Reading the interface of a minibinder against a DUF559 domain-containing protein

Our starting design is a helical minibinder of 92 residues, modelled against a DUF559 domain-containing protein from Bacillota. The structures and the effects on binding all come from a structure prediction model, so take them as plausible estimates that nobody has measured.

The target sequence: MKYRGDLKAKAQKLRVNMTKEERHLWYDFLKGYGVNFYRQKPIGNYIADFYCARARLVIEIDGGRHYEPDEMEYDKRRTDYFNAIGISVLRFSNMDIWHNFNGVCIKIDDFVKNRGV

The starting binder: MTEKEQVIAVVDQAAEELTDIIKAAAEPNKKKPLKEKKAAYKALTAFIADEIAQIYEQQSPKMSKKQQKLLEKLLLKLLPKLLKLIKKLFFG

In silico complex, binder last:
Amino acid sequence: MKYRGDLKAKAQKLRVNMTKEERHLWYDFLKGYGVNFYRQKPIGNYIADFYCARARLVIEIDGGRHYEPDEMEYDKRRTDYFNAIGISVLRFSNMDIWHNFNGVCIKIDDFVKNRGV
Amino acid sequence: MTEKEQVIAVVDQAAEELTDIIKAAAEPNKKKPLKEKKAAYKALTAFIADEIAQIYEQQSPKMSKKQQKLLEKLLLKLLPKLLKLIKKLFFG
């Protein structure tokens, strides 16, 4: 099977270099959640921070960047793409990860359970 | 579970998950203008093909050579069935 090798290589590099927030969510919740999540998952022309196939769910951690118009436009196109192929997006800030981690976990769990998983 | 049964379970889980994605994508696109429907169809088709390839790459290192050959065979049979389902649900 032919596969986009450049995107795969980028995803593997990103898995090695996860942010502290991504590491917190992965190791302290998603890794042992009981329904499989993947890290740095290539989907189309994007690399999703986390992906659950069974729930049709992408989770994105926004690195607390400036709310620039071009950044917001890119996030919207990214979300529109995932929605068009039947995949939902939950987006959390770095602040959510550090200051409301329990709330992040509850929201993810609620979403997965509402999908009947 | 036998070596064969382990491979079948992986493929069956993939088939279920990918079928659910296809159905979730198709419903809102059914009444869209043809241009948008074609774009979503192409995106979904590419996504499903990429998922099949990624499943092989992620699972095969955990498997024997016999299991790898069976996995490849079953995934190559699954892919055209999923592509046919996409076409039917989008344009059917």
């Amino acid at each position: 099977m032919k596969y986009r090798g450049d995107l795969k290589a980028k995803a593997q590099k990103l898995r090695v270099n996860m942010t502290k927030e991504e590491r917190h969510l992965w190791y302290d919740f998603l890794k042992g959640y009981g329904v499989n999540f993947y890290r740095q998952k290539p989907i189309g022309n994007y690399i999703a921070d986390f992906y659950c196939a069974r729930a049709r769910l992408v989770i994105e951690i926004d690195g607390g960047r400036h709310y620039e118009p071009d950044e917001m436009e890119y996030d919207k196109r990214r979300t529109d793409y995932f929605n068009a192929i039947g995949i939902s997006v939950l987006r959390f800030s770095n602040m959510d990860i550090w200051h409301n981690f329990n709330g992040v976990c509850i929201k993810i769990d609620d979403f997965v359970k509402n999908r009947g998983v | 579970m036998t070596e064969k049964e382990q491979v079948i379970a992986v493929v069956d889980q993939a088939a279920e998950e990918l079928t659910d994605i296809i159905k979730a994508a198709a419903e809102p696109n059914k009444k869209k203008p043809l241009k948008e429907k074609k774009a979503a169809y192409k995106a979904l088709t590419a996504f499903i093909a990429d998922e099949i390839a990624q499943i092989y790459e992620q699972q095969s290192p955990k498997m024997s050579k016999k299991q790898q050959k069976l996995l490849e065979k079953l995934l190559l049979k699954l892919l055209p069935k999923l592509l046919k389902l996409i076409k039917k649900l989008f344009f059917g």

The binder's first helix rests E17 on target R54, I21 and A24 on target R56, and A25 on target I85. Its second helix covers a hydrophobic patch, with A43 on target Y81, L44 on target I85, and F47 among target I43, I85 and I87. Further along, binder D50, E51 and E57 form salt bridges with target R4, K41 and K8, respectively, and binder Q54 hydrogen-bonds nearby. Binder I52 and A53, with L76 from the third helix, gather around target M1.

Each variant is compared with the parent sequence, meaning the best design so far.

If the binder carried A43G, would its binding get stronger? No, it is predicted to weaken instead. The alanine lies against target Y81, whereas the glycine variant cannot be placed reliably on the target. Glycine removes the contacting methyl group and tends to loosen a helix, and either effect could be responsible.

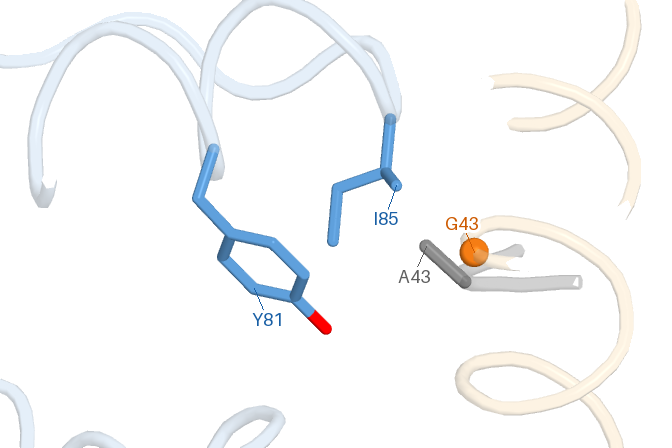
A43G beside target Y81 and I85, with the old side chain in gray, the new in orange and target residues in blue. Only one of the repeated predictions is pictured each time, with dashes for its possible hydrogen bonds; the text goes by what most predictions agree on, which may be fewer bonds.

Is the D50L variant a poorer binder than the parent sequence? Yes, it is predicted to be far poorer. Aspartate pairs with the positive charge of target R4. Leucine cannot, and the model finds no convincing arrangement for the complex. A greasy side chain may be a poor fit for these charged surroundings.

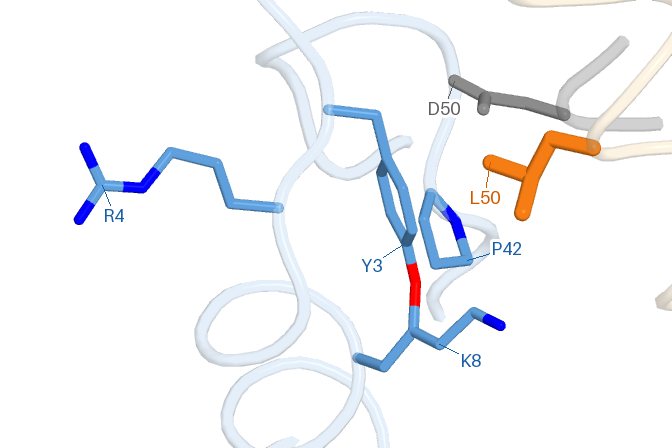
D50L with target Y3, R4, K8 and P42.

Briefly, what does A25W do to binding? It greatly impairs it in the prediction. The small alanine sits against target I85, and with tryptophan the binder has no dependable position. The likely reason is that the first helix comes too close to the target here to admit a large ring system.

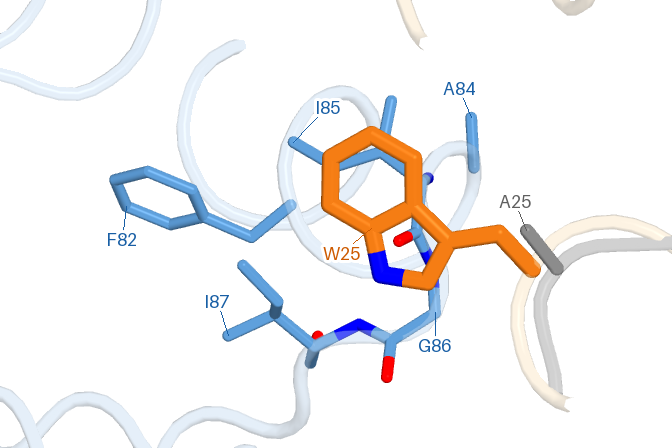
A25W laid onto the parent's pose, with target F82, A84, I85, G86 and I87.

Does D50V make this a better binder? No, the model makes it a much worse one. Valine offers target R4 no charge, and the binder's placement again becomes uncertain. Valine is also a poor helix former, but helix-friendly leucine fares badly too, so the shared problem is probably the exchange of a carboxylate for a hydrocarbon.

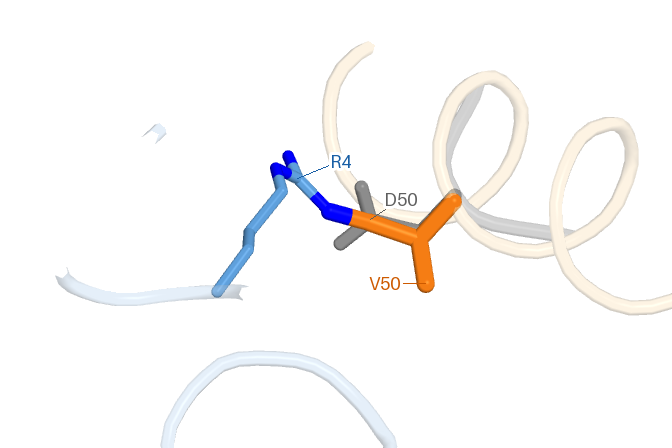
D50V beside target R4.

Does the L75F variant gain or lose affinity against the parent sequence? Neither; predicted affinity is conserved. This third-helix leucine only grazes target M1, and phenylalanine makes no lasting contact. Extra hydrophobic surface seems to earn nothing when it does not settle on the target, and the parent sequence stays as it is.

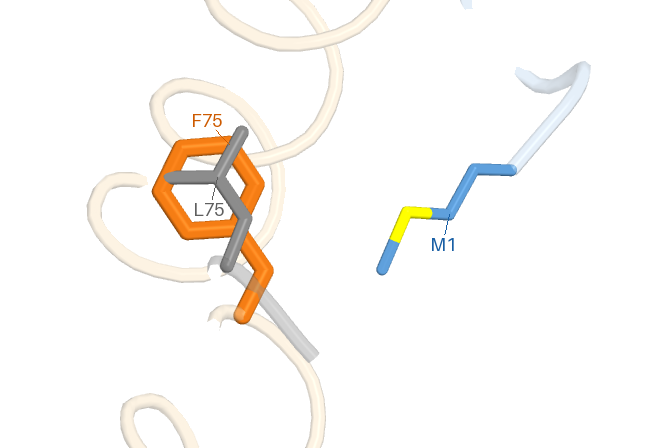
L75F near target M1.

If the binder carried N29T, would it hold the target more tightly? No, its modelled binding weakens. The asparagine, in the first helix, just brushes target A84, and threonine keeps no consistent contact. So small a difference in contacts does not explain the loss, though the branched threonine might disturb the local backbone.

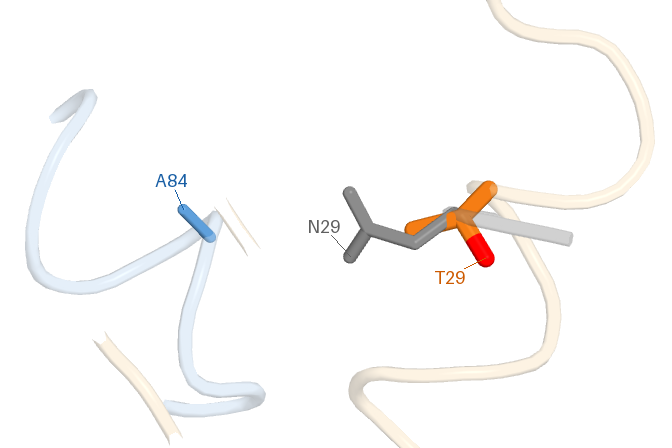
N29T near target A84.

Is the A25L variant a poorer binder than the parent sequence? Yes, far poorer by prediction. Where alanine fits against target I85, leucine leaves the model unsure how the partners meet. With both an aromatic and an aliphatic replacement faring badly, the natural inference is a lack of room.

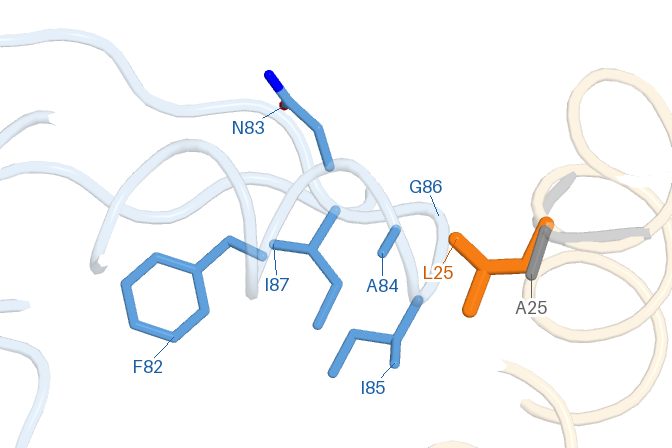
A25L laid onto the parent's pose, with target residues F82 through I87.

In short, what does Q54F do to binding? It improves predicted binding by a wide margin. Glutamine lies against target Y3 and hydrogen-bonds to target Y3, K41 and the backbone of P42. Phenylalanine gives up those bonds and nestles among target Y3, Y38 and K41, while binder Y56 gains a contact with target M1.

Tyrosine rings and the hydrocarbon stem of a lysine can make a good seat for an aromatic ring. Covering them plausibly pays more than hydrogen bonds that water could also supply. Q54F is carried forward into the parent sequence.

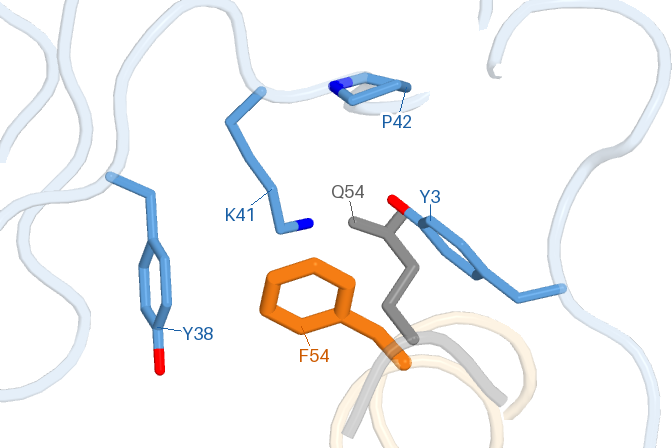
Q54F among target Y3, Y38, K41 and P42.

Does E57Q make this a better binder? No, its computed binding is about the same. Glutamine still lies against target Y3 and K8, as glutamate does, but loses the salt bridge to that lysine. This charge pair apparently adds little, and the edit is not kept.

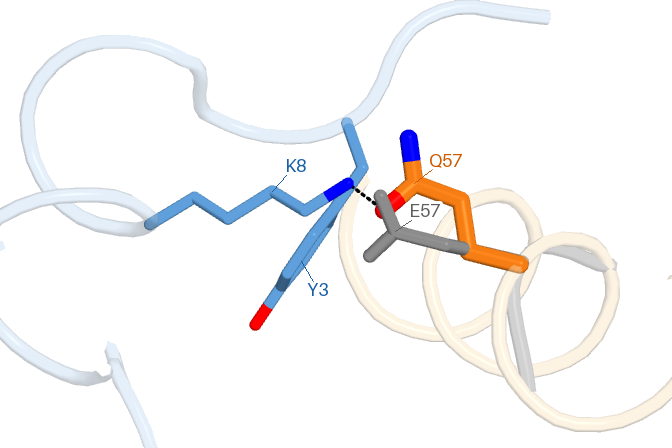
E57Q with target Y3 and K8.

Does the E51D variant gain or lose affinity? Neither, according to the prediction. The shorter acid still reaches target K41, which may be all this position needs. Elsewhere, binder E17 picks up target A53, and binder D50 loses its salt bridge to target R4. Notice that this bridge can go without a net cost, so its loss alone may not explain D50L and D50V. The parent sequence keeps E51.

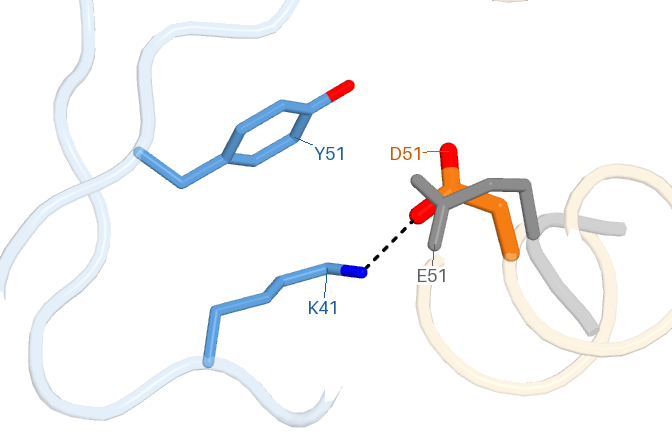
E51D with target K41 and Y51.

If the binder carried P28N, would its binding get stronger? Yes, it is predicted to strengthen. Proline has no stable contact with the target, whereas asparagine hydrogen-bonds to the backbone of target N83. Binder A24 also gains a contact with target G86, while binder E57 loses its packing against target K8.

An amide can donate a hydrogen bond where proline cannot, and removing proline may also relax this part of the first helix. The variant does not separate these explanations. P28N joins Q54F in the parent sequence.

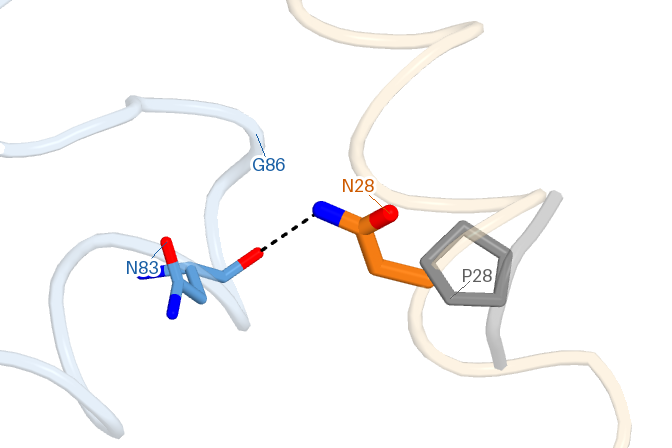
P28N beside target N83 and G86.

Is the D20N variant a poorer binder than the parent sequence? No, it is modelled as an equivalent one. Aspartate and asparagine both only skim target R56. An opposite charge that is merely nearby seems to contribute little, and the edit is set aside.

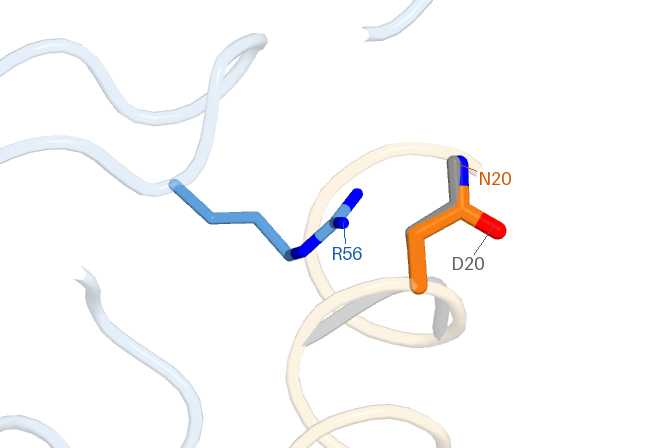
D20N near target R56.

Briefly, how does F47I affect binding? It sharply impairs predicted binding. Phenylalanine spans target I43, I85 and I87. Isoleucine keeps target I43 and I85 and adds G44 and Y81, but no longer reaches I87, and the bridge from binder D50 to target R4 also goes. Touching other neighbours evidently does not compensate. The broad, flat ring probably fills this patch better than a short, branched side chain, and F47 stays.

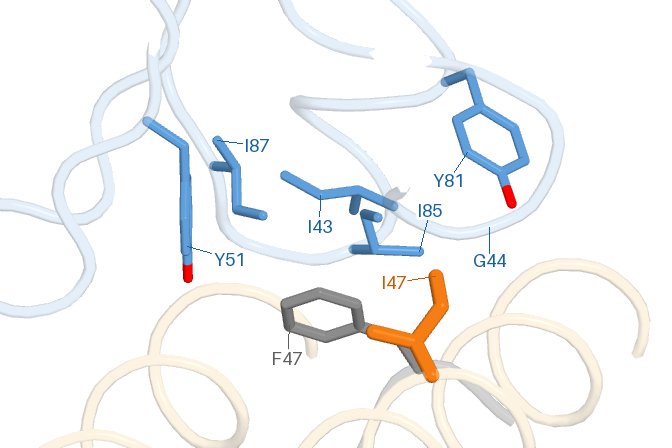
F47I among target I43, G44, Y51, Y81, I85 and I87.

Does E17D make this a better binder? No, it is expected to bind about as well. Both acids lie against target A53 and R54 and form a salt bridge with the arginine. Binder Q13, A43 and F47 gain packing against target R54, Y81 and Y51, respectively, without evident benefit, so the parent sequence is unchanged.

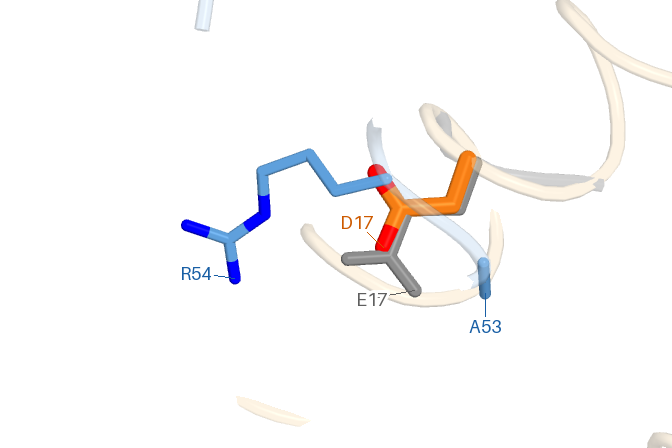
E17D with target A53 and R54.

Does the I52M variant gain or lose affinity? Neither; computed affinity holds steady. Methionine rests on target M1 just as isoleucine does. Binder L75 gains a contact with target M1 as binder Y56 loses one, binder E57 packs against target K8 again, and binder D50 loses its bridge to target R4. These shifts may simply balance, and the edit is not carried forward.

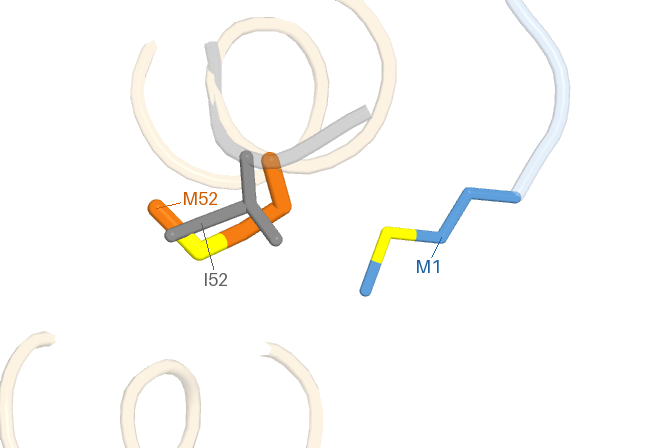
I52M beside target M1.

If the binder carried E17Y, would its binding get stronger? No, predicted binding stays about the same. Tyrosine keeps the contact with target A53 but trades glutamate's packing and salt bridge at target R54 for a hydrogen bond to target Y51. Binder D20 takes over from A24 against target R56. One polar interaction appears to stand in for another, and the parent sequence retains E17.

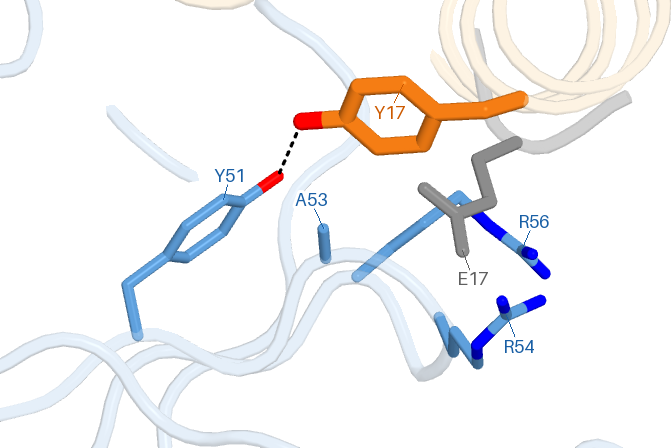
E17Y with target Y51, A53, R54 and R56.

Is the L44Q variant a poorer binder than the parent sequence? No, the two are predicted to be equivalent. Glutamine leans on target I85 as leucine does, presumably through its methylene groups. Binder I21 gains a contact with target G86, and binder E51 a hydrogen bond to target Y51. The position seems to tolerate a polar tip, but the edit is not kept.

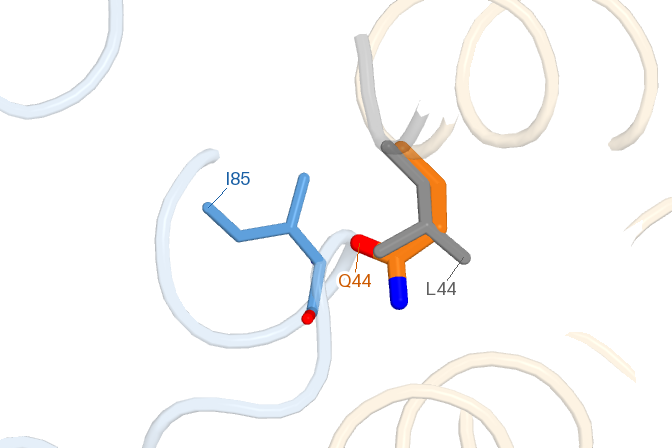
L44Q beside target I85.

The best design overall carries Q54F and P28N. Its predicted binding is far better than that of the start, and its interface is modelled with confidence.

Its sequence: MTEKEQVIAVVDQAAEELTDIIKAAAENNKKKPLKEKKAAYKALTAFIADEIAFIYEQQSPKMSKKQQKLLEKLLLKLLPKLLKLIKKLFFG

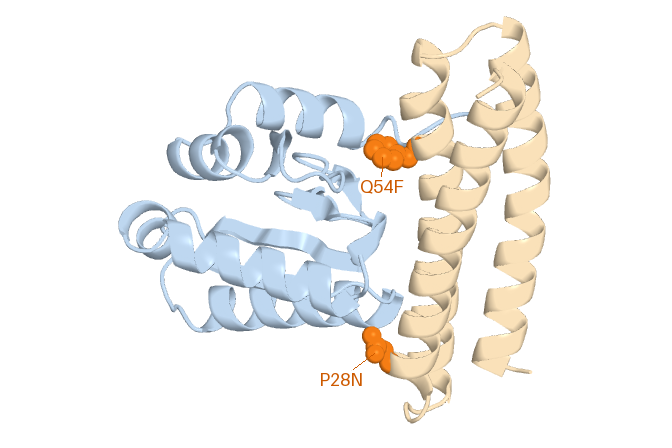
The whole final complex, with the target in pale blue, the binder in pale orange and the side chains that differ from the start as orange spheres.

What, then, does this target want from a binder? The predictions favor aromatic anchors on the second helix, with F47 over target I43, I85 and I87, and F54 among target Y3, Y38 and K41. On the first helix they favor a small A25 against target I85, followed by N28 and N29, which in the final model hydrogen-bond to the backbone of target N83 and A84. They also favor keeping aspartate at binder position 50, facing target R4.

The predictions leave more freedom at binder positions 17, 20, 44, 51, 52, 57 and 75, at least for the replacements tried. The things to avoid in the binder are bulk at 25, threonine at 29, glycine at 43, a smaller branched side chain at 47 and a hydrophobic one at 50.